# Reshaping a nanobody against a Kalanchoe protein

How does a binder grip a surface that mixes charges, greasy side chains and exposed backbone? Polar groups need partners to repay the water they lose, while hydrocarbon needs a close fit. That is the problem posed by this site on a bifunctional inhibitor/plant lipid transfer protein/seed storage helical domain-containing protein from Kalanchoe fedtschenkoi. All structures and outcomes here are computed, and none has been confirmed by experiment.

The target: MATQVVTLTLISCVLISIQTQEVAAQCEGQLGEVVNNCLPYINFEANPIDVPSEDCCEAFGSLDVTCACNYLTKYPKSYGNVSRKNFVYAAVDCDRAPRHGNLCGIKY

The starting nanobody: QVQLQESGGGLVQAGGSLRLSCAASGNIDSIGRVGWYRQAPGKEREFVAGISGDDTLYADSVKGRFTISRDNAKNTVYLQMNSLKPEDTAVYYCAARQLGEYIIYWGQGTQVTVSS

Co-folded model of the target and the binder:
């Protein structure tokens, strides 16, 4: 009886850890590809009228933008050179967000 | 169709000031993202200043001398140019792009000439 309760508790903790890590890995990897391909358009010194490249918009195509916004907000120093405003503008330019809305705390 | 018209160019002595305007007309909600560029004879067109939302950006060569601003009610962007130098002589162009659009609209340019 005591052994069975301990075993079930340990399995639950392990499953929770695995699920949390897998969700973070999915979003983080795709966000890394967007940053690698889009940095000229999403950094704080990006030229306001430059159109994102095909490679940048392709990287956005697989991105969960909501997940990326949550990550950028929670861990701003992980991508300290990324402007959230310019990230949202690039997502809209690449047709991955509506042309009007509120995303990443940016109203547009 | 969006049309951009620059104005305010001219001849000015070194140390003088000019204010350029970029007025947008046609099918546009607002001027959201605007850049000023310039091209001197025999040189490539270069970025001067830009505005996007409330954020501004300046080329190093004009920081502290030029100021970009926007009047949304008039769909107009301004470039205030102070302490002008002969090296600022160029045709100045404004360019605009609406959010979510790929087309860049260019004005026809306005000549700025700074004499010694």
């Amino acid at each position: 009886m005591a052994t069975q309760v301990v075993t079930l508790t340990l399995i639950s903790c392990v499953l929770i850890s695995i699920q949390t890590q897998e969700v973070a890995a999915q979003c983080e990897g795709q966000l890394g590809e967007v940053v690698n391909n889009c940095l000229p358009y999403i950094n704080f010194e990006a030229n306001p009228i430059d159109v994102p490249s095909e490679d940048c918009c392709e990287a956005f195509g697989s991105l969960d933008v909501t997940c990326a916004c949550n990550y950028l907000t929670k861990y701003p120093k992980s991508y300290g050179n990324v402007s959230r405003k310019n990230f949202v503008y690039a997502a809209v330019d690449c047709d991955r967000a509506p042309r009007h809305g509120n995303l990443c705390g940016i109203k547009y | 169709q969006v049309q951009l018209q620059e104005s305010g160019g001219g001849l000015v002595q070194a140390g003088g000031s000019l204010r350029l305007s970029c007025a947008a007309s046609g099918n546009i909600d607002s001027i959201g993202r605007v850049g000023w560029y310039r091209q001197a004879p025999g040189k490539e067109r270069e970025f001067v200043a830009g505005i996007s939302g409330d954020d501004t950006l300046y080329a190093d060569s004009v920081k502290g001398r030029f100021t970009i601003s926007r009047d949304n009610a008039k769909n107009t962007v301004y470039l205030q140019m102070n302490s002008l130098k002969p090296e600022d002589t160029a045709v100045y162009y404004c360019a605009a792009r609406q959010l979510g659009e790929y087309i860049i609209y260019w004005g026809q340019g306005t000549q700025v000439t700074v004499s010694s």

Numbering runs sequentially along each chain, without an antibody scheme. The site spans a target loop from Glu45 to Val51, a helical stretch carrying Lys85, Tyr89, Val92 and Asp93, and nearby Arg99 and Tyr108. Each round makes one replacement in the nanobody and compares it with the parent, the best design so far.

Round 1. What does tyrosine do in place of Ile104 in CDR3? Result: predicted binding is much weaker. Isoleucine packs against target Val51, whereas with tyrosine the nanobody cannot be placed reliably. The ring may be too large, though no dependable contacts remain to confirm this.

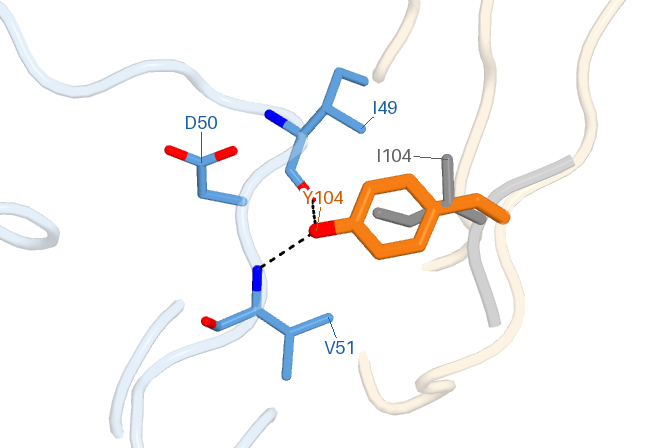
Tyrosine in place of Ile104 near target Ile49, Asp50 and Val51, with the old side chain gray, the new one orange and target residues blue. The close-ups each come from a single predicted structure, whose polar contacts are dashed; the text follows the consensus of the predictions, so the two can differ.

Round 2. How does threonine fare in place of Tyr102 in CDR3? Result: it is expected to enhance affinity, and this design becomes the parent. Threonine keeps the contact with target Val51 but gives up a hydrogen bond to the backbone of target Asp93. Binder Ser52 also trades its hydrogen bond to target Lys85 for packing on target Pro48. The smaller side chain may let the loop settle more comfortably.

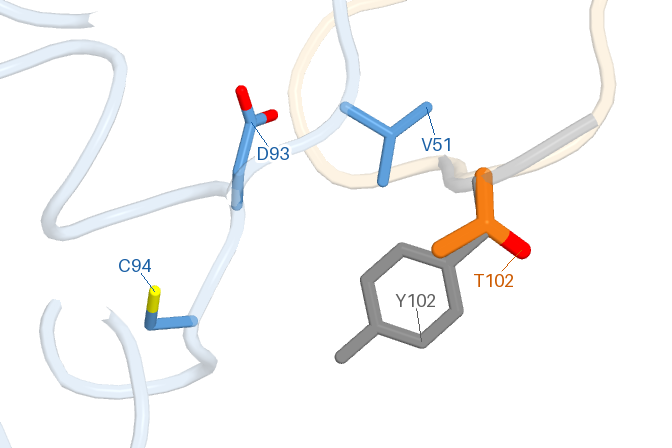
Threonine in place of Tyr102, with target Val51, Asp93 and Cys94.

Round 3. What about tyrosine in place of Gly100 in CDR3? Result: a large drop in affinity is predicted. Glycine's backbone hydrogen-bonds to target Asp93 and Arg99. Tyrosine packs on target Asp95 and Arg99 but keeps only the Asp93 bond, and binder Glu101 loses its salt bridge to Arg99. The ring probably crowds a close backbone approach.

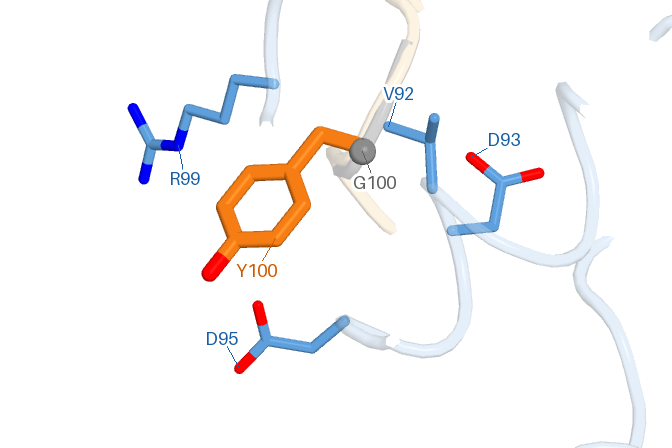
Tyrosine in place of Gly100, with target Val92, Asp93, Asp95 and Arg99.

Round 4. What follows from glutamate in place of Ser52 in CDR2? Result: predicted binding is about the same, so the parent stays. Glutamate keeps serine's contact with target Pro48 and also reaches target Tyr89, but forms no salt bridge.

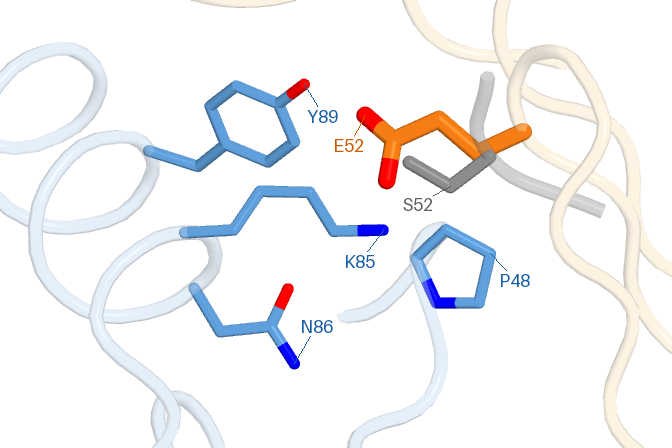
Glutamate in place of Ser52, with target Pro48, Lys85, Asn86 and Tyr89.

Round 5. How does tyrosine behave in place of Arg97 in CDR3? Result: it is expected to reduce affinity sharply. Arginine hydrogen-bonds to the backbone of target Ile49 and Asp50, packs on Ile49 and Val51, and forms a salt bridge with target Asp93. With tyrosine, no trustworthy binding arrangement emerges, plausibly because a neutral ring cannot fill all those roles.

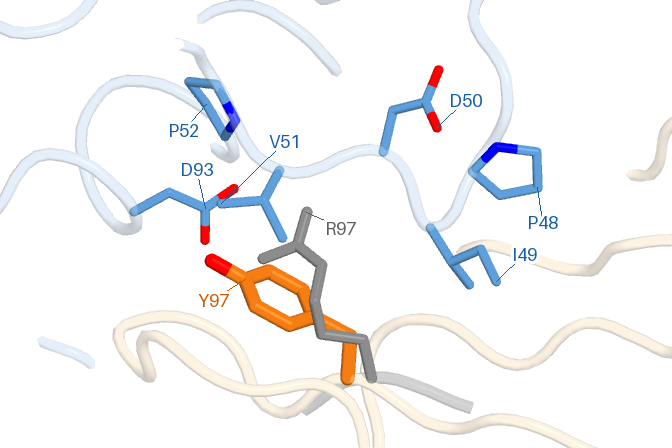
Tyrosine in place of Arg97, with target Pro48 through Pro52 and Asp93.

Round 6. What does valine do in place of Leu57 in CDR2? Result: predicted binding is stronger, and the new parent carries both Val57 and Thr102. Either side chain packs on target Glu45, but binder Lys63 now forms a salt bridge with that glutamate. The shorter valine may allow a closer approach. This seems to outweigh binder Asp60 nearing the same negative charge, and the loss of contacts from binder Arg33 to target Asp93 and binder Ile104 to target Val51.

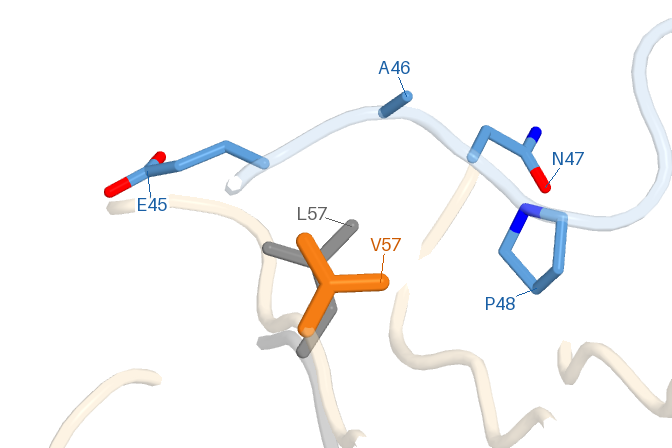
Valine in place of Leu57, with target Glu45, Ala46, Asn47 and Pro48.

Round 7. What happens with arginine in place of Glu101 in CDR3? Result: expected affinity hardly moves, and the parent stays. A salt bridge with target Arg99 gives way to packing between two positive side chains. That bridge apparently contributes little, perhaps because water screens it.

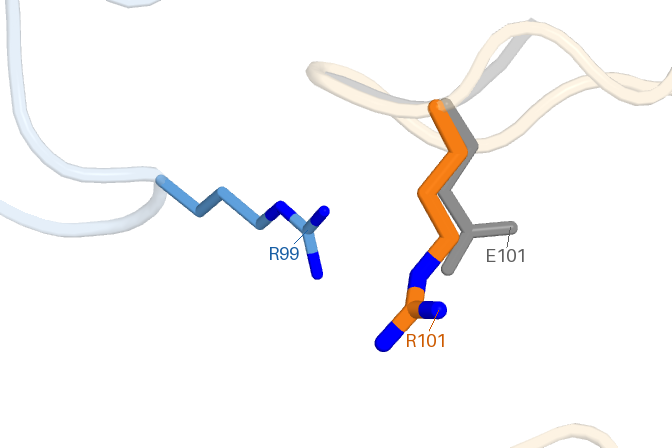
Arginine in place of Glu101, with target Arg99.

Round 8. And glutamate in place of Ile103 in CDR3? Result: no real change in binding is predicted, so glutamate is not kept. Neither side chain makes lasting contact with the target, which probably explains the tolerance.

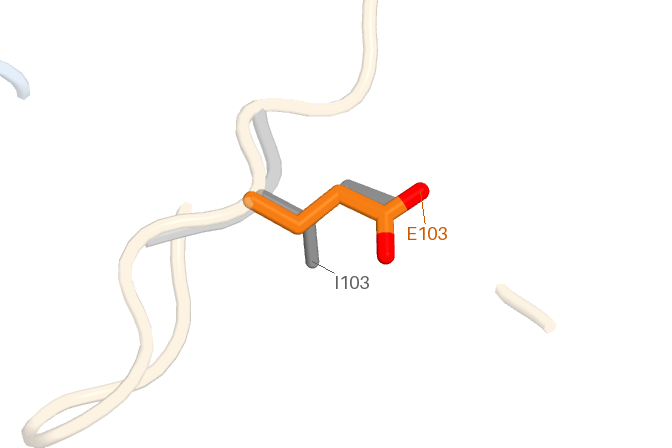
Glutamate in place of Ile103, with no target residue close enough to draw.

Round 9. How does asparagine fare in place of Ile31 in CDR1? Result: predicted binding matches the parent's, which is retained. Isoleucine has no consistent partner, while asparagine hydrogen-bonds to target Tyr89 and packs on target Tyr108. Binder Ser52 regains target Lys85, and binder Arg33 swaps a bond to the target's Pro48 backbone for a salt bridge with Asp93. These added contacts bring no net gain.

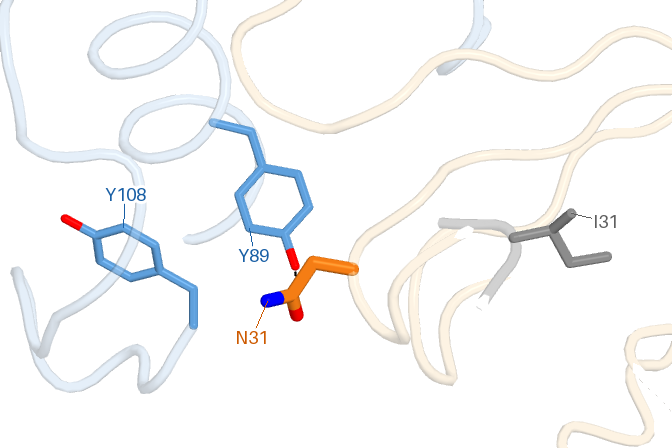
Asparagine in place of Ile31, with target Tyr89 and Tyr108 and the old binder laid onto the new pose.

Round 10. What does tyrosine in place of Arg97 do now that the parent carries Val57? Result: predicted binding is again far weaker. In this parent, arginine also bonds to the backbone of target Pro48, extending its hold on that loop. Tyrosine once more leaves the nanobody's position uncertain.

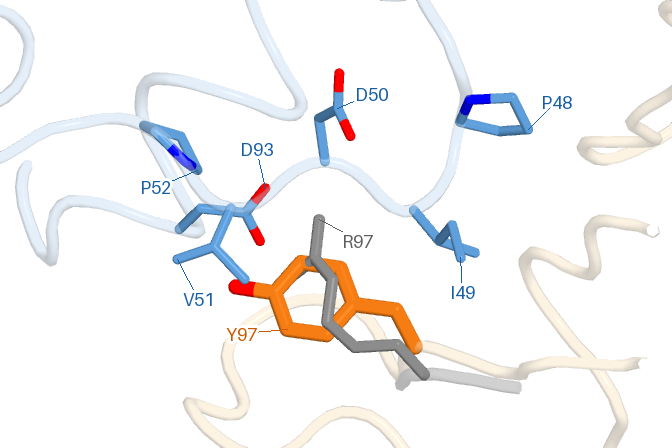
Tyrosine in place of Arg97 in the Val57 parent, with target Pro48 through Pro52 and Asp93.

Round 11. What about arginine in place of Val34 in CDR1? Result: affinity is expected to stay level, and valine remains. Both residues only graze target Pro48 and Ile49. Binder Arg97 stops packing on Ile49 but keeps its polar bonds, suggesting that those matter more.

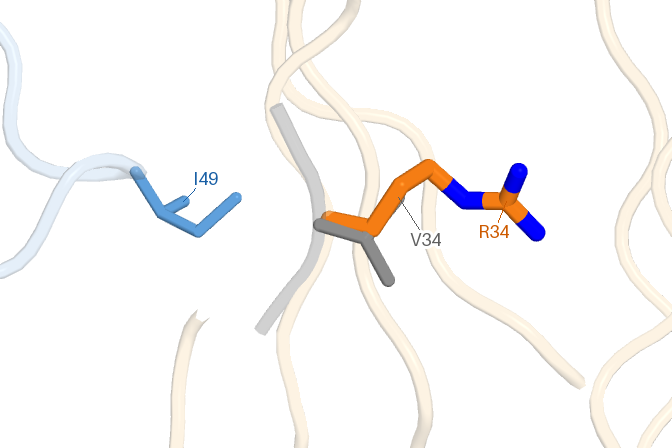
Arginine in place of Val34, with target Ile49.

Round 12. How does leucine behave in place of Ser52? Result: it is expected to reduce affinity. Leucine packs on target Pro48 and Tyr89, while binder Arg33 leaves Tyr89 and pairs with target Asp93. Glutamate reached the same two residues without penalty, so leucine's branched, greasy shape may be what unsettles its neighbor.

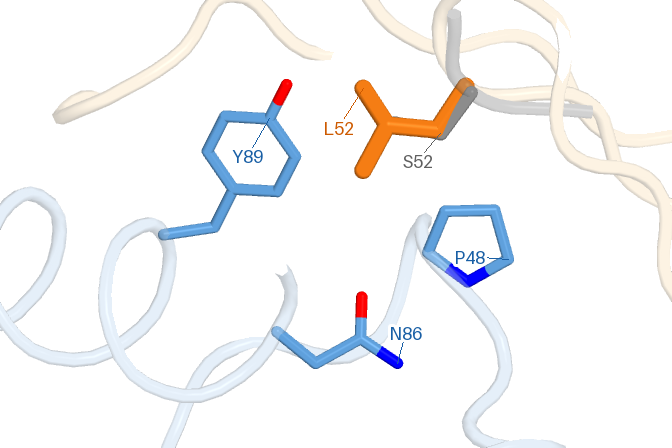
Leucine in place of Ser52, with target Pro48, Asn86 and Tyr89.

Round 13. What follows from valine in place of Gly100? Result: predicted binding is much weaker. Valine packs on target Arg99, but the backbone hydrogen bonds to both Asp93 and Arg99 disappear. Branching next to the backbone likely holds the loop away from its partners.

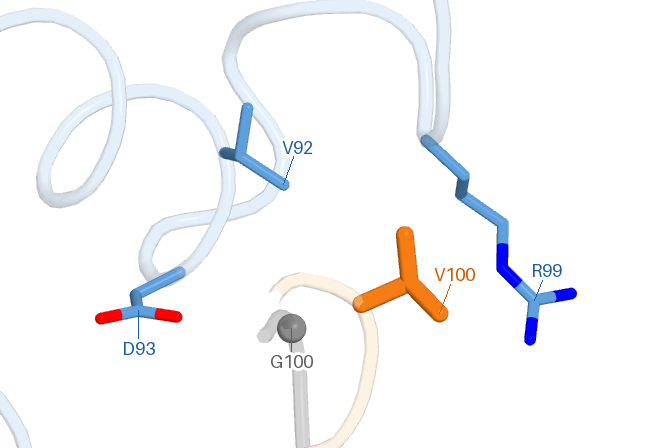
Valine in place of Gly100, with target Val92, Asp93 and Arg99.

Round 14. What does lysine do in place of Arg97? Result: expected affinity falls. Lysine preserves the salt bridge to target Asp93, the packing on Ile49 and the bond to Asp50's backbone. It loses the bonds to the target's Pro48 and Ile49 backbone, along with the Val51 contact. Charge appears to do part of the job, but arginine's broad guanidinium group can serve more acceptors at once.

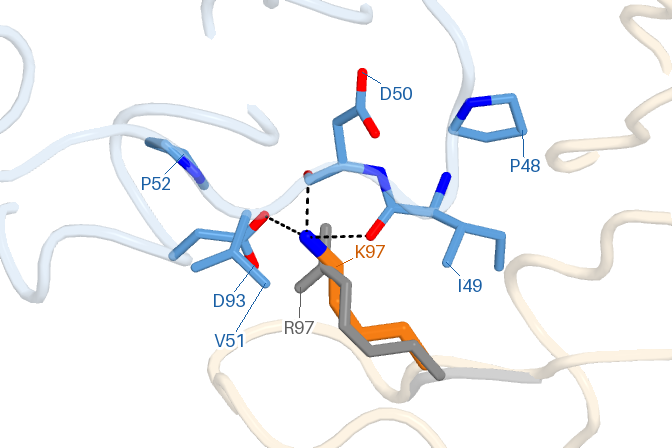
Lysine in place of Arg97, with target Pro48 through Pro52 and Asp93.

Round 15. How does glutamate fare in place of Leu99 in CDR3? Result: it is expected to reduce affinity greatly. Leucine rests on target Tyr89, Val92 and Tyr108. Glutamate leaves that hydrophobic patch for target His100, and binder Gly100 loses its bond to target Arg99. A carboxylate is probably too costly to bury here.

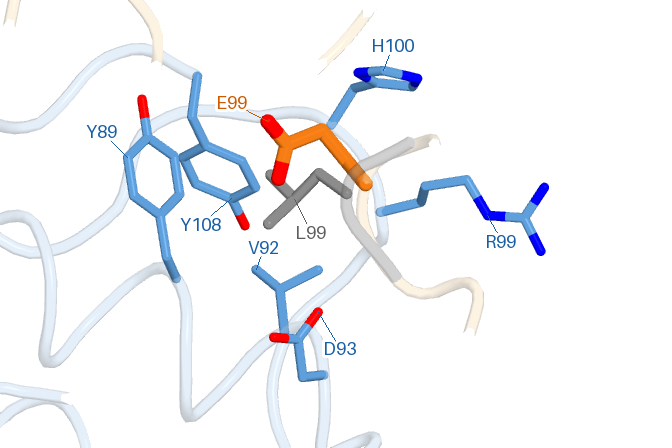
Glutamate in place of Leu99, with target Tyr89, Val92, Asp93, Arg99, His100 and Tyr108.

Round 16. What happens with threonine in place of Gly100? Result: predicted binding weakens greatly. Threonine packs on target Val92 and keeps the backbone bond to Asp93, but loses the one to Arg99. Farther away, binder Lys63 parts from target Glu45. A polar branch seems to fit no better than a greasy one.

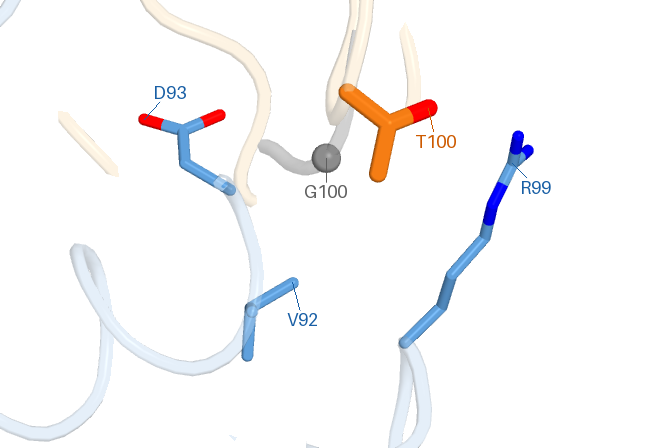
Threonine in place of Gly100, with target Val92, Asp93 and Arg99.

Round 17. And glutamine in place of Arg97? Result: a steep loss of affinity is predicted. Glutamine merely brushes target Pro48, Ile49 and Val51, retaining neither arginine's backbone bonds nor its salt bridge. The drop exceeds lysine's, suggesting that reach and positive charge matter here.

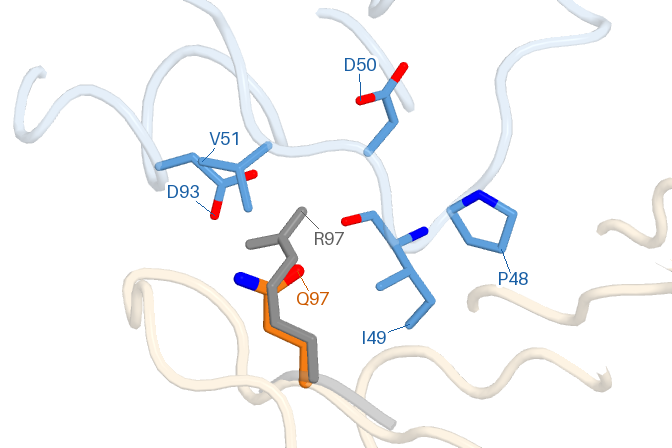
Glutamine in place of Arg97, with target Pro48 through Val51 and Asp93.

Round 18. What does glycine do in place of Leu99? Result: predicted binding is weaker. Leucine's packing on target Tyr89, Val92 and Tyr108 gives way to glancing contact with Val92, Asp93 and Arg99. The loss is milder than with glutamate, perhaps because glycine vacates the patch without adding a charge.

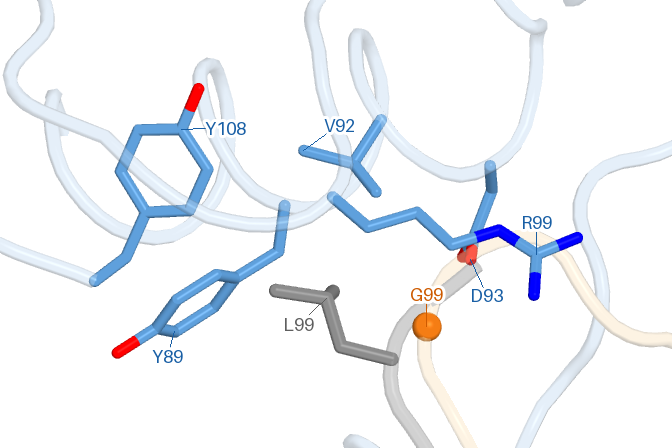
Glycine in place of Leu99, with target Tyr89, Val92, Asp93, Arg99 and Tyr108.

Round 19. How does alanine behave in place of Gly100? Result: this replacement is expected to reduce affinity, though less than the larger residues tried here. Alanine keeps the backbone bond to target Asp93 and packs on Arg99 but, like the others, loses the hydrogen bond to Arg99. Even a methyl group seems to intrude.

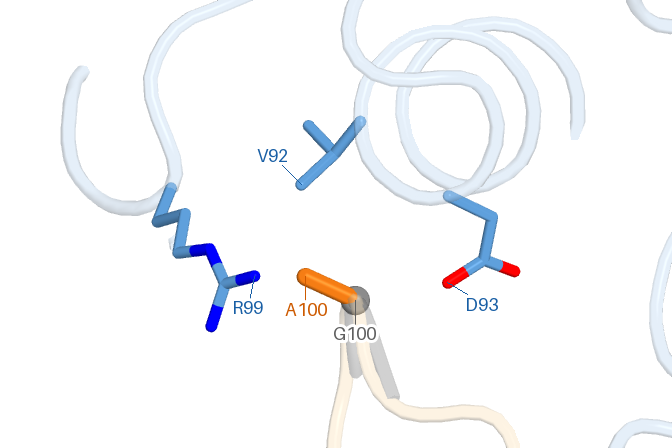
Alanine in place of Gly100, with target Val92, Asp93 and Arg99.

The best design comes from round 6, with threonine in place of Tyr102 and valine in place of Leu57. Its interface is modelled with confidence, and its predicted binding is far stronger than the starting nanobody's.

Its sequence: QVQLQESGGGLVQAGGSLRLSCAASGNIDSIGRVGWYRQAPGKEREFVAGISGDDTVYADSVKGRFTISRDNAKNTVYLQMNSLKPEDTAVYYCAARQLGETIIYWGQGTQVTVSS

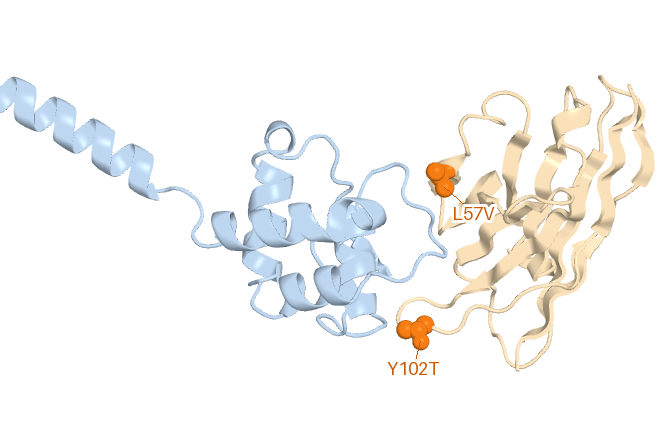
The final complex, with the target pale blue, the binder pale orange and the side chains that differ from the start as orange spheres.

What does this target want from a binder? The predictions favor a CDR3 built on three residues: Arg97 to link the target's Pro48 to Asp50 backbone with Asp93, hydrophobic Leu99 to cover target Tyr89, Val92 and Tyr108, and Gly100 to bring the binder's backbone against target Asp93 and Arg99. Around that core they favor compact side chains, with Thr102 against target Val51 and Val57 beside target Glu45, which pairs with binder Lys63.

Binder positions 31, 34, 101 and 103 tolerate the replacements tried, and position 52 accepts serine or glutamate. The predictions argue against tyrosine at 104, leucine at 52, a negative charge or missing side chain at 99, and giving up either Arg97 or Gly100.